The target is UPF0102 protein SY88_06555, from bacteria.

Target sequence: MTNKRQELGRKGEEIAASHLLKLGYRIIERNFRCRLGEIDMVAEEAGELVFVEVRTRSSHVFGLPEESVGWDKQARLRRLAQYYLISHRQSQCRCRFDVVSVTMDAQTGKKQVKVIKDAF

Starting binder: MDEASRRAVEIILDFLESGAPLDRESLEALAEEFRRQGFRARVYRNPSSSIYILFLPRVSPSAVN

Modelled complex:
Amino acid sequence: MTNKRQELGRKGEEIAASHLLKLGYRIIERNFRCRLGEIDMVAEEAGELVFVEVRTRSSHVFGLPEESVGWDKQARLRRLAQYYLISHRQSQCRCRFDVVSVTMDAQTGKKQVKVIKDAF
Amino acid sequence: MDEASRRAVEIILDFLESGAPLDRESLEALAEEFRRQGFRARVYRNPSSSIYILFLPRVSPSAVN
């Protein structure tokens, strides 16, 4: 059961990565981890360093997925981004946070991907 | 990772684990600590997310004073 949820998350991240590549993102790193937590993806797009949060849901009915990231997660991602910038000594200083919402419809097999740029 | 980067990581981890906020005043104080340790450090307001970011630009030969 936890195995299926972990697998759903990995599938969602792969779908998100493929979609972002098609949109012209350059993926720098996946699954960045430190003792403060993890960042799903770090990318570059339009001259900005992009910290990406992937939200994956399995939809059993129609409807719009929740695309918002809660305040606590936003705060954690901001701290992780600051750690990343220092630990990697990036040469550019402009960054943003994007959310990629992936919905997989188990009945039709269709996938829906939404990219919310500058989400927070 | 070189020694400077390892040292910078130690400094930022101590700050982040202390629970200090990422507001301008706290990050400027951190930037002063980085400068005392020999880094260049800048705090700027990131226009996209309305947050403050501490940045450690690399030193280039033309930028050395």

All structures and binding effects here are predicted by computer, not measured.

## Variant 1

Is the Leu16Trp/Ile51Glu/Pro57Gln variant worse at binding the target than the starting sequence?

Prediction: Yes, far worse, and no reliable complex emerges. Binder Leu16 originally rests against target Leu36, Arg79 and Tyr83, and binder Ile51 against target Arg78 and Phe97. Added bulk or charge may spoil these snug contacts, but no single swap can be blamed.

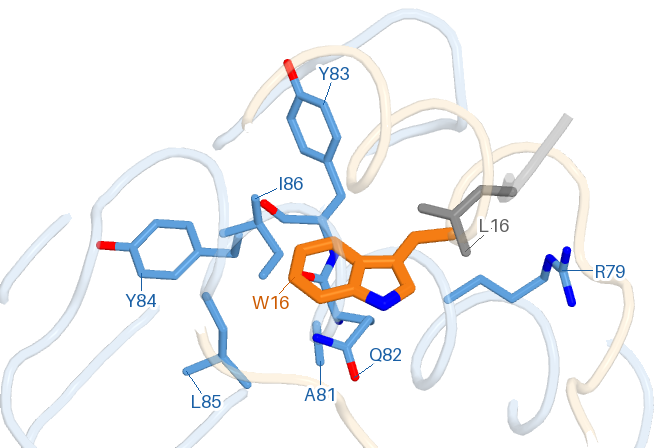
Leu16Trp laid onto the earlier pose near target Arg79, Gln82 and Tyr83, with the old side chain gray, the new one orange and target residues blue. The close-ups each come from a single predicted structure, whose polar contacts are dashed; a bond that most other predictions lack is treated as absent in the text.

## Variant 2

Would Leu22Val hurt the binder's grip on the target?

Prediction: Yes, it would weaken binding. This loop leucine lies against target Arg78 and Arg79, whose long carbon stems offer nonpolar surface. Valine touches only Arg79, probably because it lacks the reach.

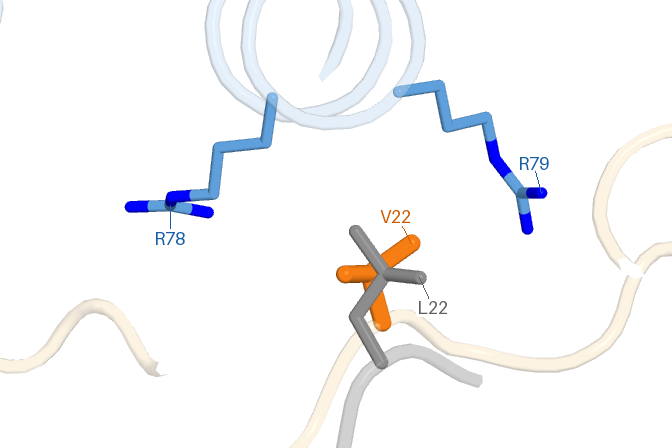
Leu22Val beside target Arg78 and Arg79.

## Variant 3

Is binding diminished in the Ser49Thr/Leu56Ile variant?

Prediction: No, it is essentially undiminished. Loop position 49 trades glancing contact with target Asp118 and Phe120 for packing on Arg96. In strand 2, isoleucine meets target Ile86 as leucine does. Neither conservative swap is kept.

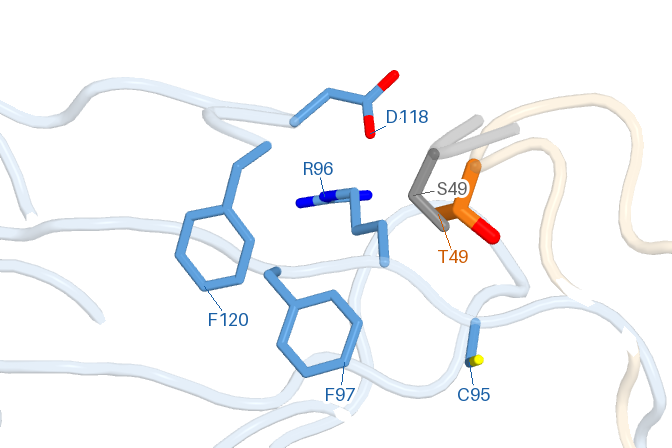
Ser49Thr near target Arg96, Asp118 and Phe120.

## Variant 4

True or false: Leu56Tyr makes the binder weaker.

Prediction: True, much weaker. Tyrosine still touches target Ile86, but binder Ile12, Ile53 and Phe55 lose contact with target Tyr83, Cys95 and Cys93, respectively. The ring may be too large for a site that accepts leucine or isoleucine.

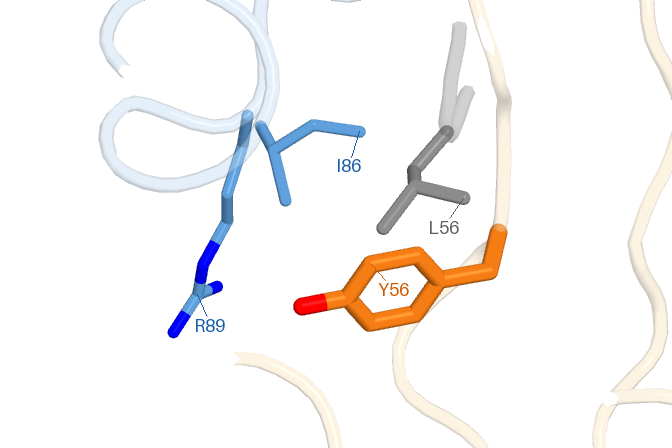
Leu56Tyr beside target Ile86 and Arg89.

## Variant 5

Does Leu16Val/Glu17Lys reduce affinity for the target?

Prediction: No, it stays about the same. In helix 1, valine keeps target Leu36 and Arg79 but loses Tyr83, while lysine replaces a salt bridge to target Arg35 with a like-charge pairing. That bridge seems dispensable, though new contacts elsewhere may compensate. The parent sequence stays.

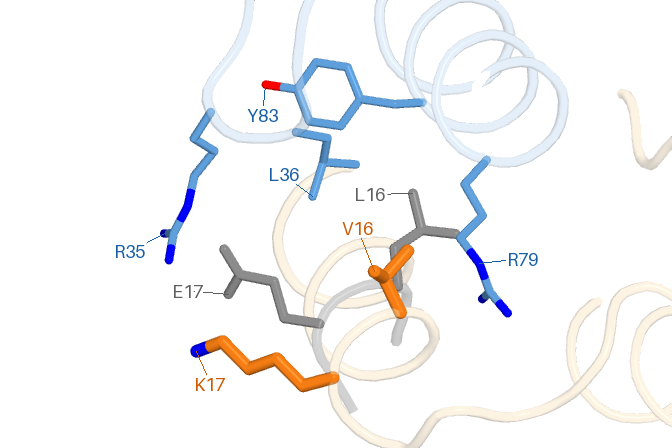
Leu16Val/Glu17Lys near target Arg35, Leu36, Arg79 and Tyr83.

## Variant 6

Does the Leu54Tyr variant gain or lose affinity?

Prediction: It loses a great deal, and the binder finds no dependable placement. Leu54, in strand 2, hydrogen-bonds to target Gln82 through its backbone. Tyrosine could do likewise, so that contact does not explain the loss.

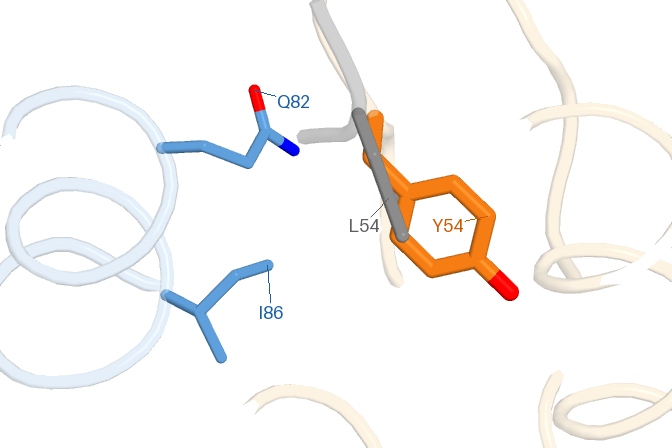
Leu54Tyr near target Gln82 and Ile86.

## Variant 7

Is Ala8Trp worse at binding than the parent sequence?

Prediction: No, it is about equivalent, and is not kept. Alanine in helix 1 only grazes target Ile86, whereas tryptophan covers Ile86 and Ser87. Losses elsewhere, including binder Val9's contact with target Ser87, may cancel the benefit.

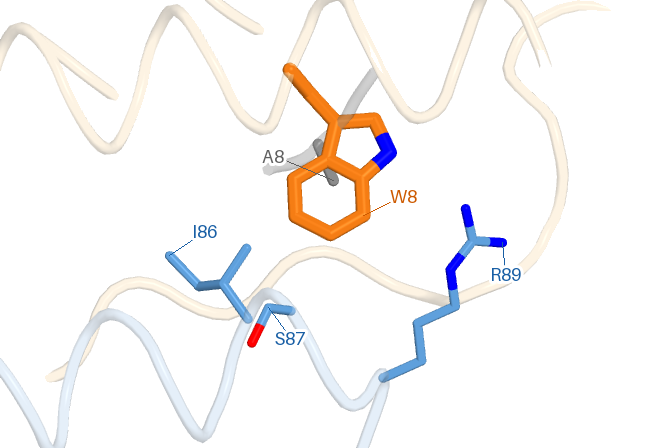
Ala8Trp near target Ile86, Ser87 and Arg89.

## Variant 8

Would Phe39Leu loosen the binder's hold?

Prediction: No, binding should hold steady. The loop phenylalanine leans on target Arg89, and leucine makes no lasting contact. Either the ring contributes little or gains such as a salt bridge from binder Asp14 to target Arg35 offset it. Phe39 remains.

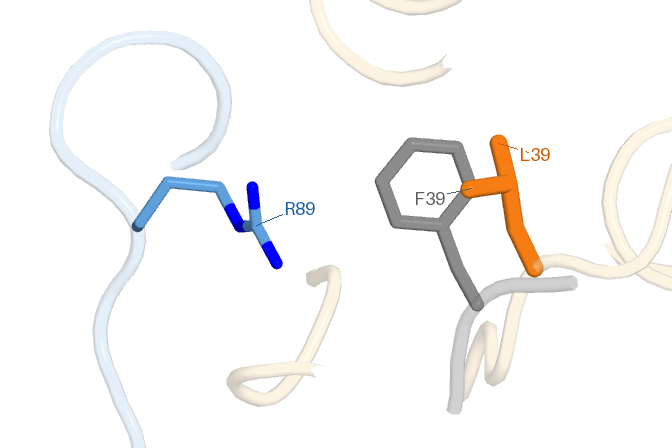
Phe39Leu near target Arg89.

## Variant 9

Is binding diminished in the Val9Ile/Leu22Ile/Tyr52Leu variant?

Prediction: Yes, greatly. Position 9 goes from packing on target Tyr83 and Ser87 to brushing Tyr83 and Ile86. Binder Ile22 misses target Arg78, as valine did. A new backbone hydrogen bond from binder Leu52 to target Gln82 apparently cannot make up for the thinner packing.

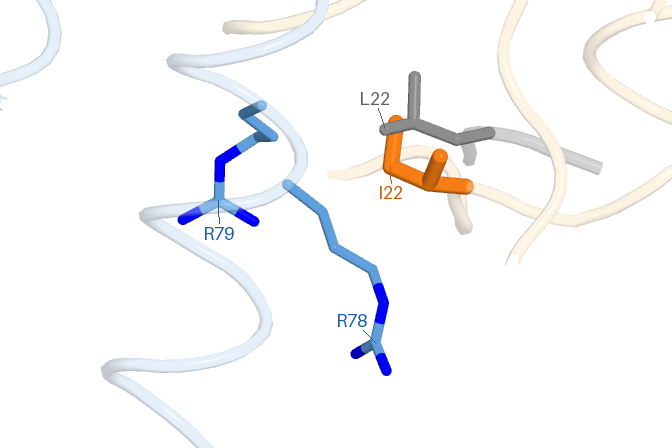
Leu22Ile beside target Arg78 and Arg79.

## Variant 10

True or false: Ile12Tyr weakens binding.

Prediction: False, it strengthens it. Isoleucine in helix 1 touches target Tyr83 and Ile86. Tyrosine keeps both, adds Gln82 and hydrogen-bonds to the backbone of Arg79. A broad ring with a polar tip seems to suit this site, even though binder Glu17 loses its salt bridge. This becomes the parent sequence.

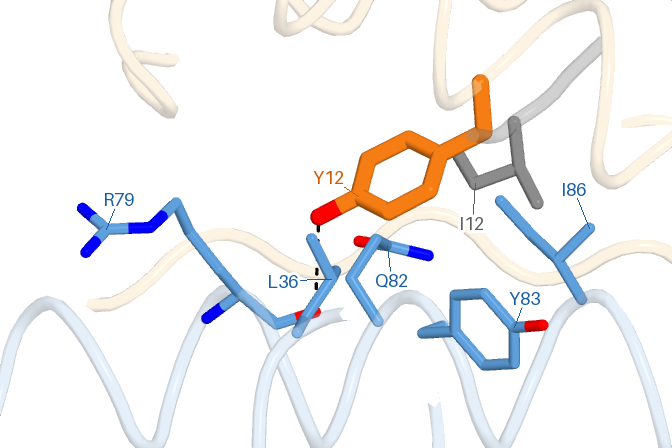
Ile12Tyr among target Arg79, Gln82, Tyr83 and Ile86.

## Variant 11

Does Ala8Leu/Val9Asp reduce affinity?

Prediction: Yes, sharply. Binder Leu8 finds no stable partner, and Asp9 gives up valine's packing on target Tyr83 and Ser87 for a salt bridge with Arg89. Binder Tyr12 also loses its hydrogen bond, suggesting that the charge pair does not repay the disturbance to helix 1.

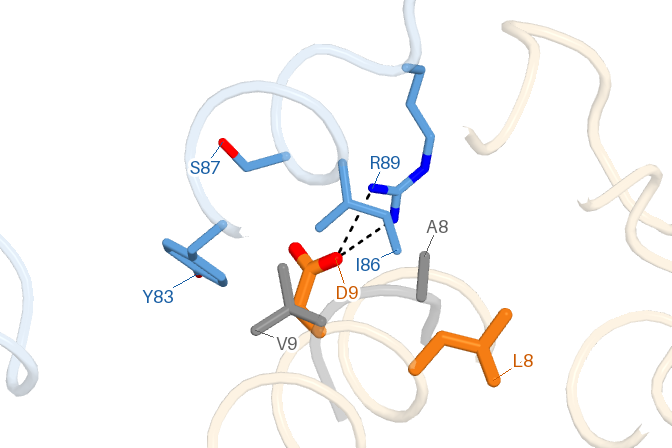
Ala8Leu/Val9Asp near target Tyr83, Ile86, Ser87 and Arg89.

## Variant 12

Does the Met1Leu/Ala8Pro/Ser48Thr variant gain or lose affinity?

Prediction: It loses heavily, leaving no trustworthy model of the complex. In the parent sequence, Met1 touches target Ser87 and Ser48 touches target Asp118. Proline at position 8 is a plausible culprit because it breaks helical hydrogen bonding, but it is not tested alone.

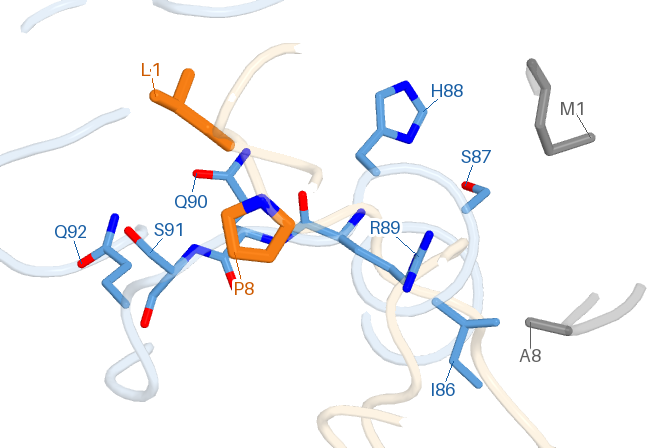
Met1Leu/Ala8Pro laid onto the earlier pose near target Ile86, Ser87 and Arg89.

## Variant 13

Is Gln37His worse at binding than the parent sequence?

Prediction: No, it is roughly equivalent. Neither side chain at this helix 2 position engages the target consistently, which probably explains the indifference. Gln37 stays.

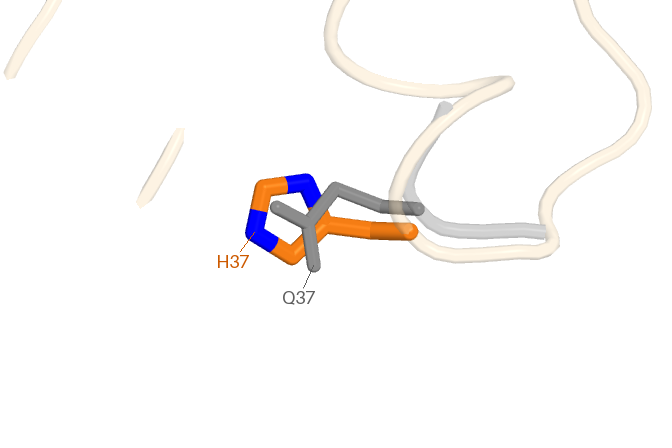
Gln37His, with no target residue close enough to draw.

## Variant 14

Would Tyr44Trp/Ser49Thr hurt the binder's grip?

Prediction: No, it would improve it. In strand 1, tyrosine touches target Arg94, while the larger tryptophan also reaches Cys95. Binder Thr49 settles against target Asp118 and Phe120, where serine only skims Phe120. Both add packing, so either may be responsible, and both enter the parent sequence.

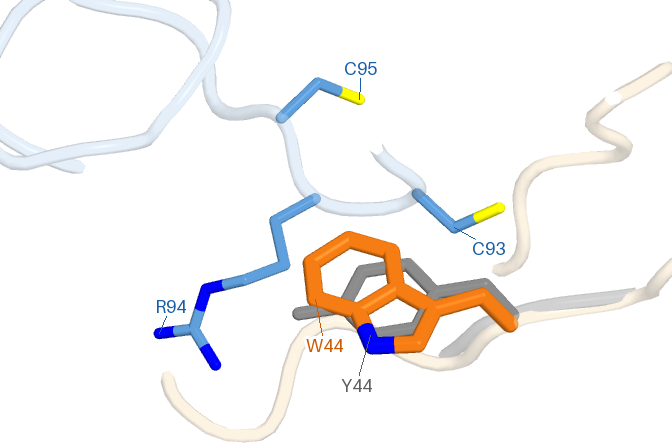
Tyr44Trp beside target Cys93, Arg94 and Cys95.

## Variant 15

Is binding diminished in the Arg42Asp/Asn46His/Thr49Phe variant?

Prediction: Yes, severely. Position 42 loses target Cys93. Binder Asn46's hydrogen bonds to target Asp118 and the Cys95 backbone give way to histidine's bonds to the Ser91 and Cys93 backbone. Position 49 moves from target Asp118 and Phe120 to Leu85, Cys95 and Phe97. The binder shifts and Tyr12 loses its hydrogen bond, suggesting that the original residues help align it.

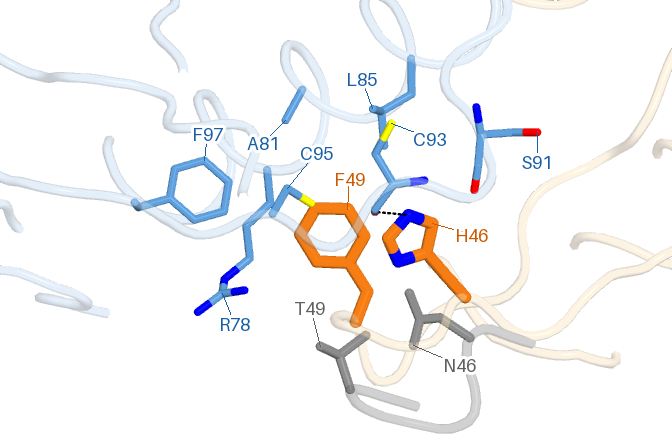
Asn46His/Thr49Phe, with the old binder laid onto the new pose, near target Leu85, Ser91, Cys93, Cys95 and Phe97.

## Variant 16

True or false: Leu54Phe/Phe55Val makes the binder weaker.

Prediction: True, it becomes weaker. Binder Phe54 keeps the backbone bond to target Gln82 and adds packing on Gln82 and Ile86. Binder Val55 retains target Leu85 and Cys93 but loses Arg94 and Cys95. The lost ring may matter, although the tyrosine result also casts doubt on a ring at 54.

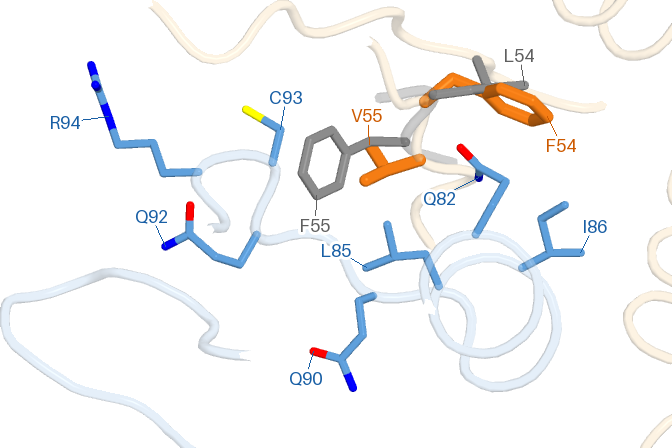
Leu54Phe/Phe55Val near target Gln82, Leu85, Ile86, Cys93 and Arg94.

## Variant 17

Does Tyr12Leu/Arg58Pro reduce affinity?

Prediction: Yes, by a wide margin. Leucine preserves the packing at position 12 but cannot hydrogen-bond to target Arg79. Proline, lacking a backbone NH, loses the loop's backbone bond to target Gln90 and hardly meets Arg89. The binder shifts, perhaps because two anchors go at once.

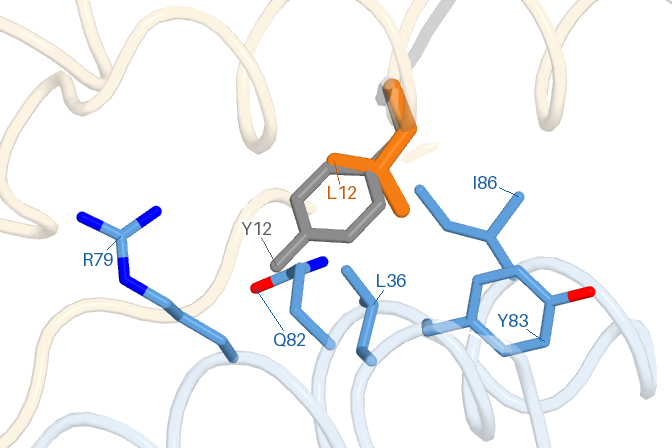
Tyr12Leu among target Arg79, Gln82, Tyr83 and Ile86.

## Variant 18

Does the Ser5Asp/Ile53Phe/Pro57Leu variant gain or lose affinity?

Prediction: It gains affinity. In helix 1, Asp5 exchanges serine's contact with target Ser87 for a salt bridge to Arg89. In strand 2, Phe53 extends isoleucine's contact with target Cys95 to Leu85 and Phe97, plausibly filling a nonpolar patch, and Leu57 adds target Gln90 to proline's Cys93 contact. Their shares cannot be separated, and all three are carried forward.

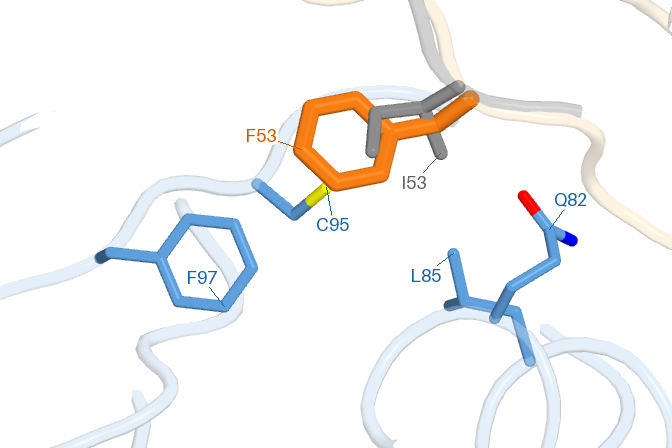
Ile53Phe near target Leu85, Cys95 and Phe97.

## Variant 19

Is Arg58Glu worse at binding than the parent sequence?

Prediction: No, it is about equivalent. Glutamate keeps the packing on target Arg89 and Gln90 and the backbone bond to Gln90, while a hydrogen bond to Ser91 becomes simple contact. Backbone pairing seems to count for more than charge here. Arg58 stays.

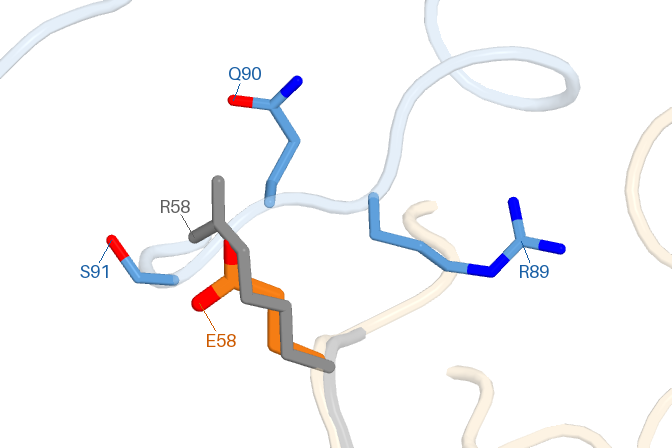
Arg58Glu beside target Arg89, Gln90 and Ser91.

## What does this target want from a binder?

The best design is variant 18, carrying Ser5Asp/Ile12Tyr/Tyr44Trp/Ser49Thr/Ile53Phe/Pro57Leu. It has a confidently modelled interface and is predicted to bind far better than the start.

Final binder: MDEADRRAVEIYLDFLESGAPLDRESLEALAEEFRRQGFRARVWRNPSTSIYFLFLLRVSPSAVN

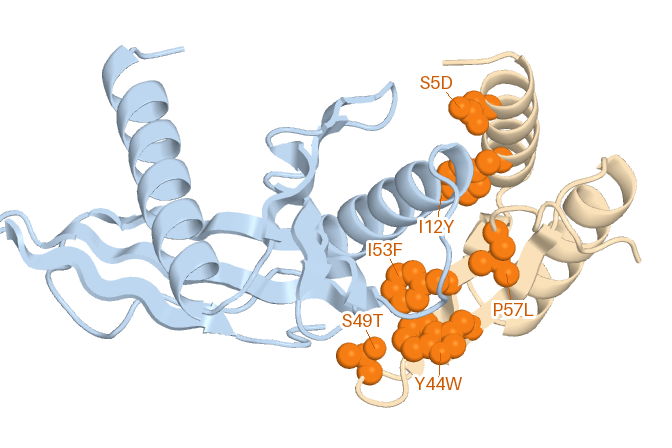
The final complex, with the target pale blue, the binder pale orange and changed side chains as orange spheres.

Along the target helix spanning Arg78 to Ser87, the predictions favor tyrosine at binder position 12, which both packs and hydrogen-bonds and is the only gain traced to a single swap. Around it, they favor modest nonpolar side chains at binder positions 9, 16 and 56, and leucine at 22 to span both target arginines.

Against target Leu85 and the stretch from Cys93 to Phe97, they favor binder rings at Trp44, Phe53 and Phe55, flanked by Leu57 and the small polar Asn46 and Thr49, with Asp5 pairing with target Arg89. This support comes from combined swaps. Backbone bonds from binder positions 54 and 58 to target Gln82 and Gln90 appear worth preserving.

The predictions disfavor tyrosine at binder positions 54 or 56 and valine at 22. Less certainly, they warn against proline at 8 or 58, and against trading nonpolar packing for charge at 9 or 51.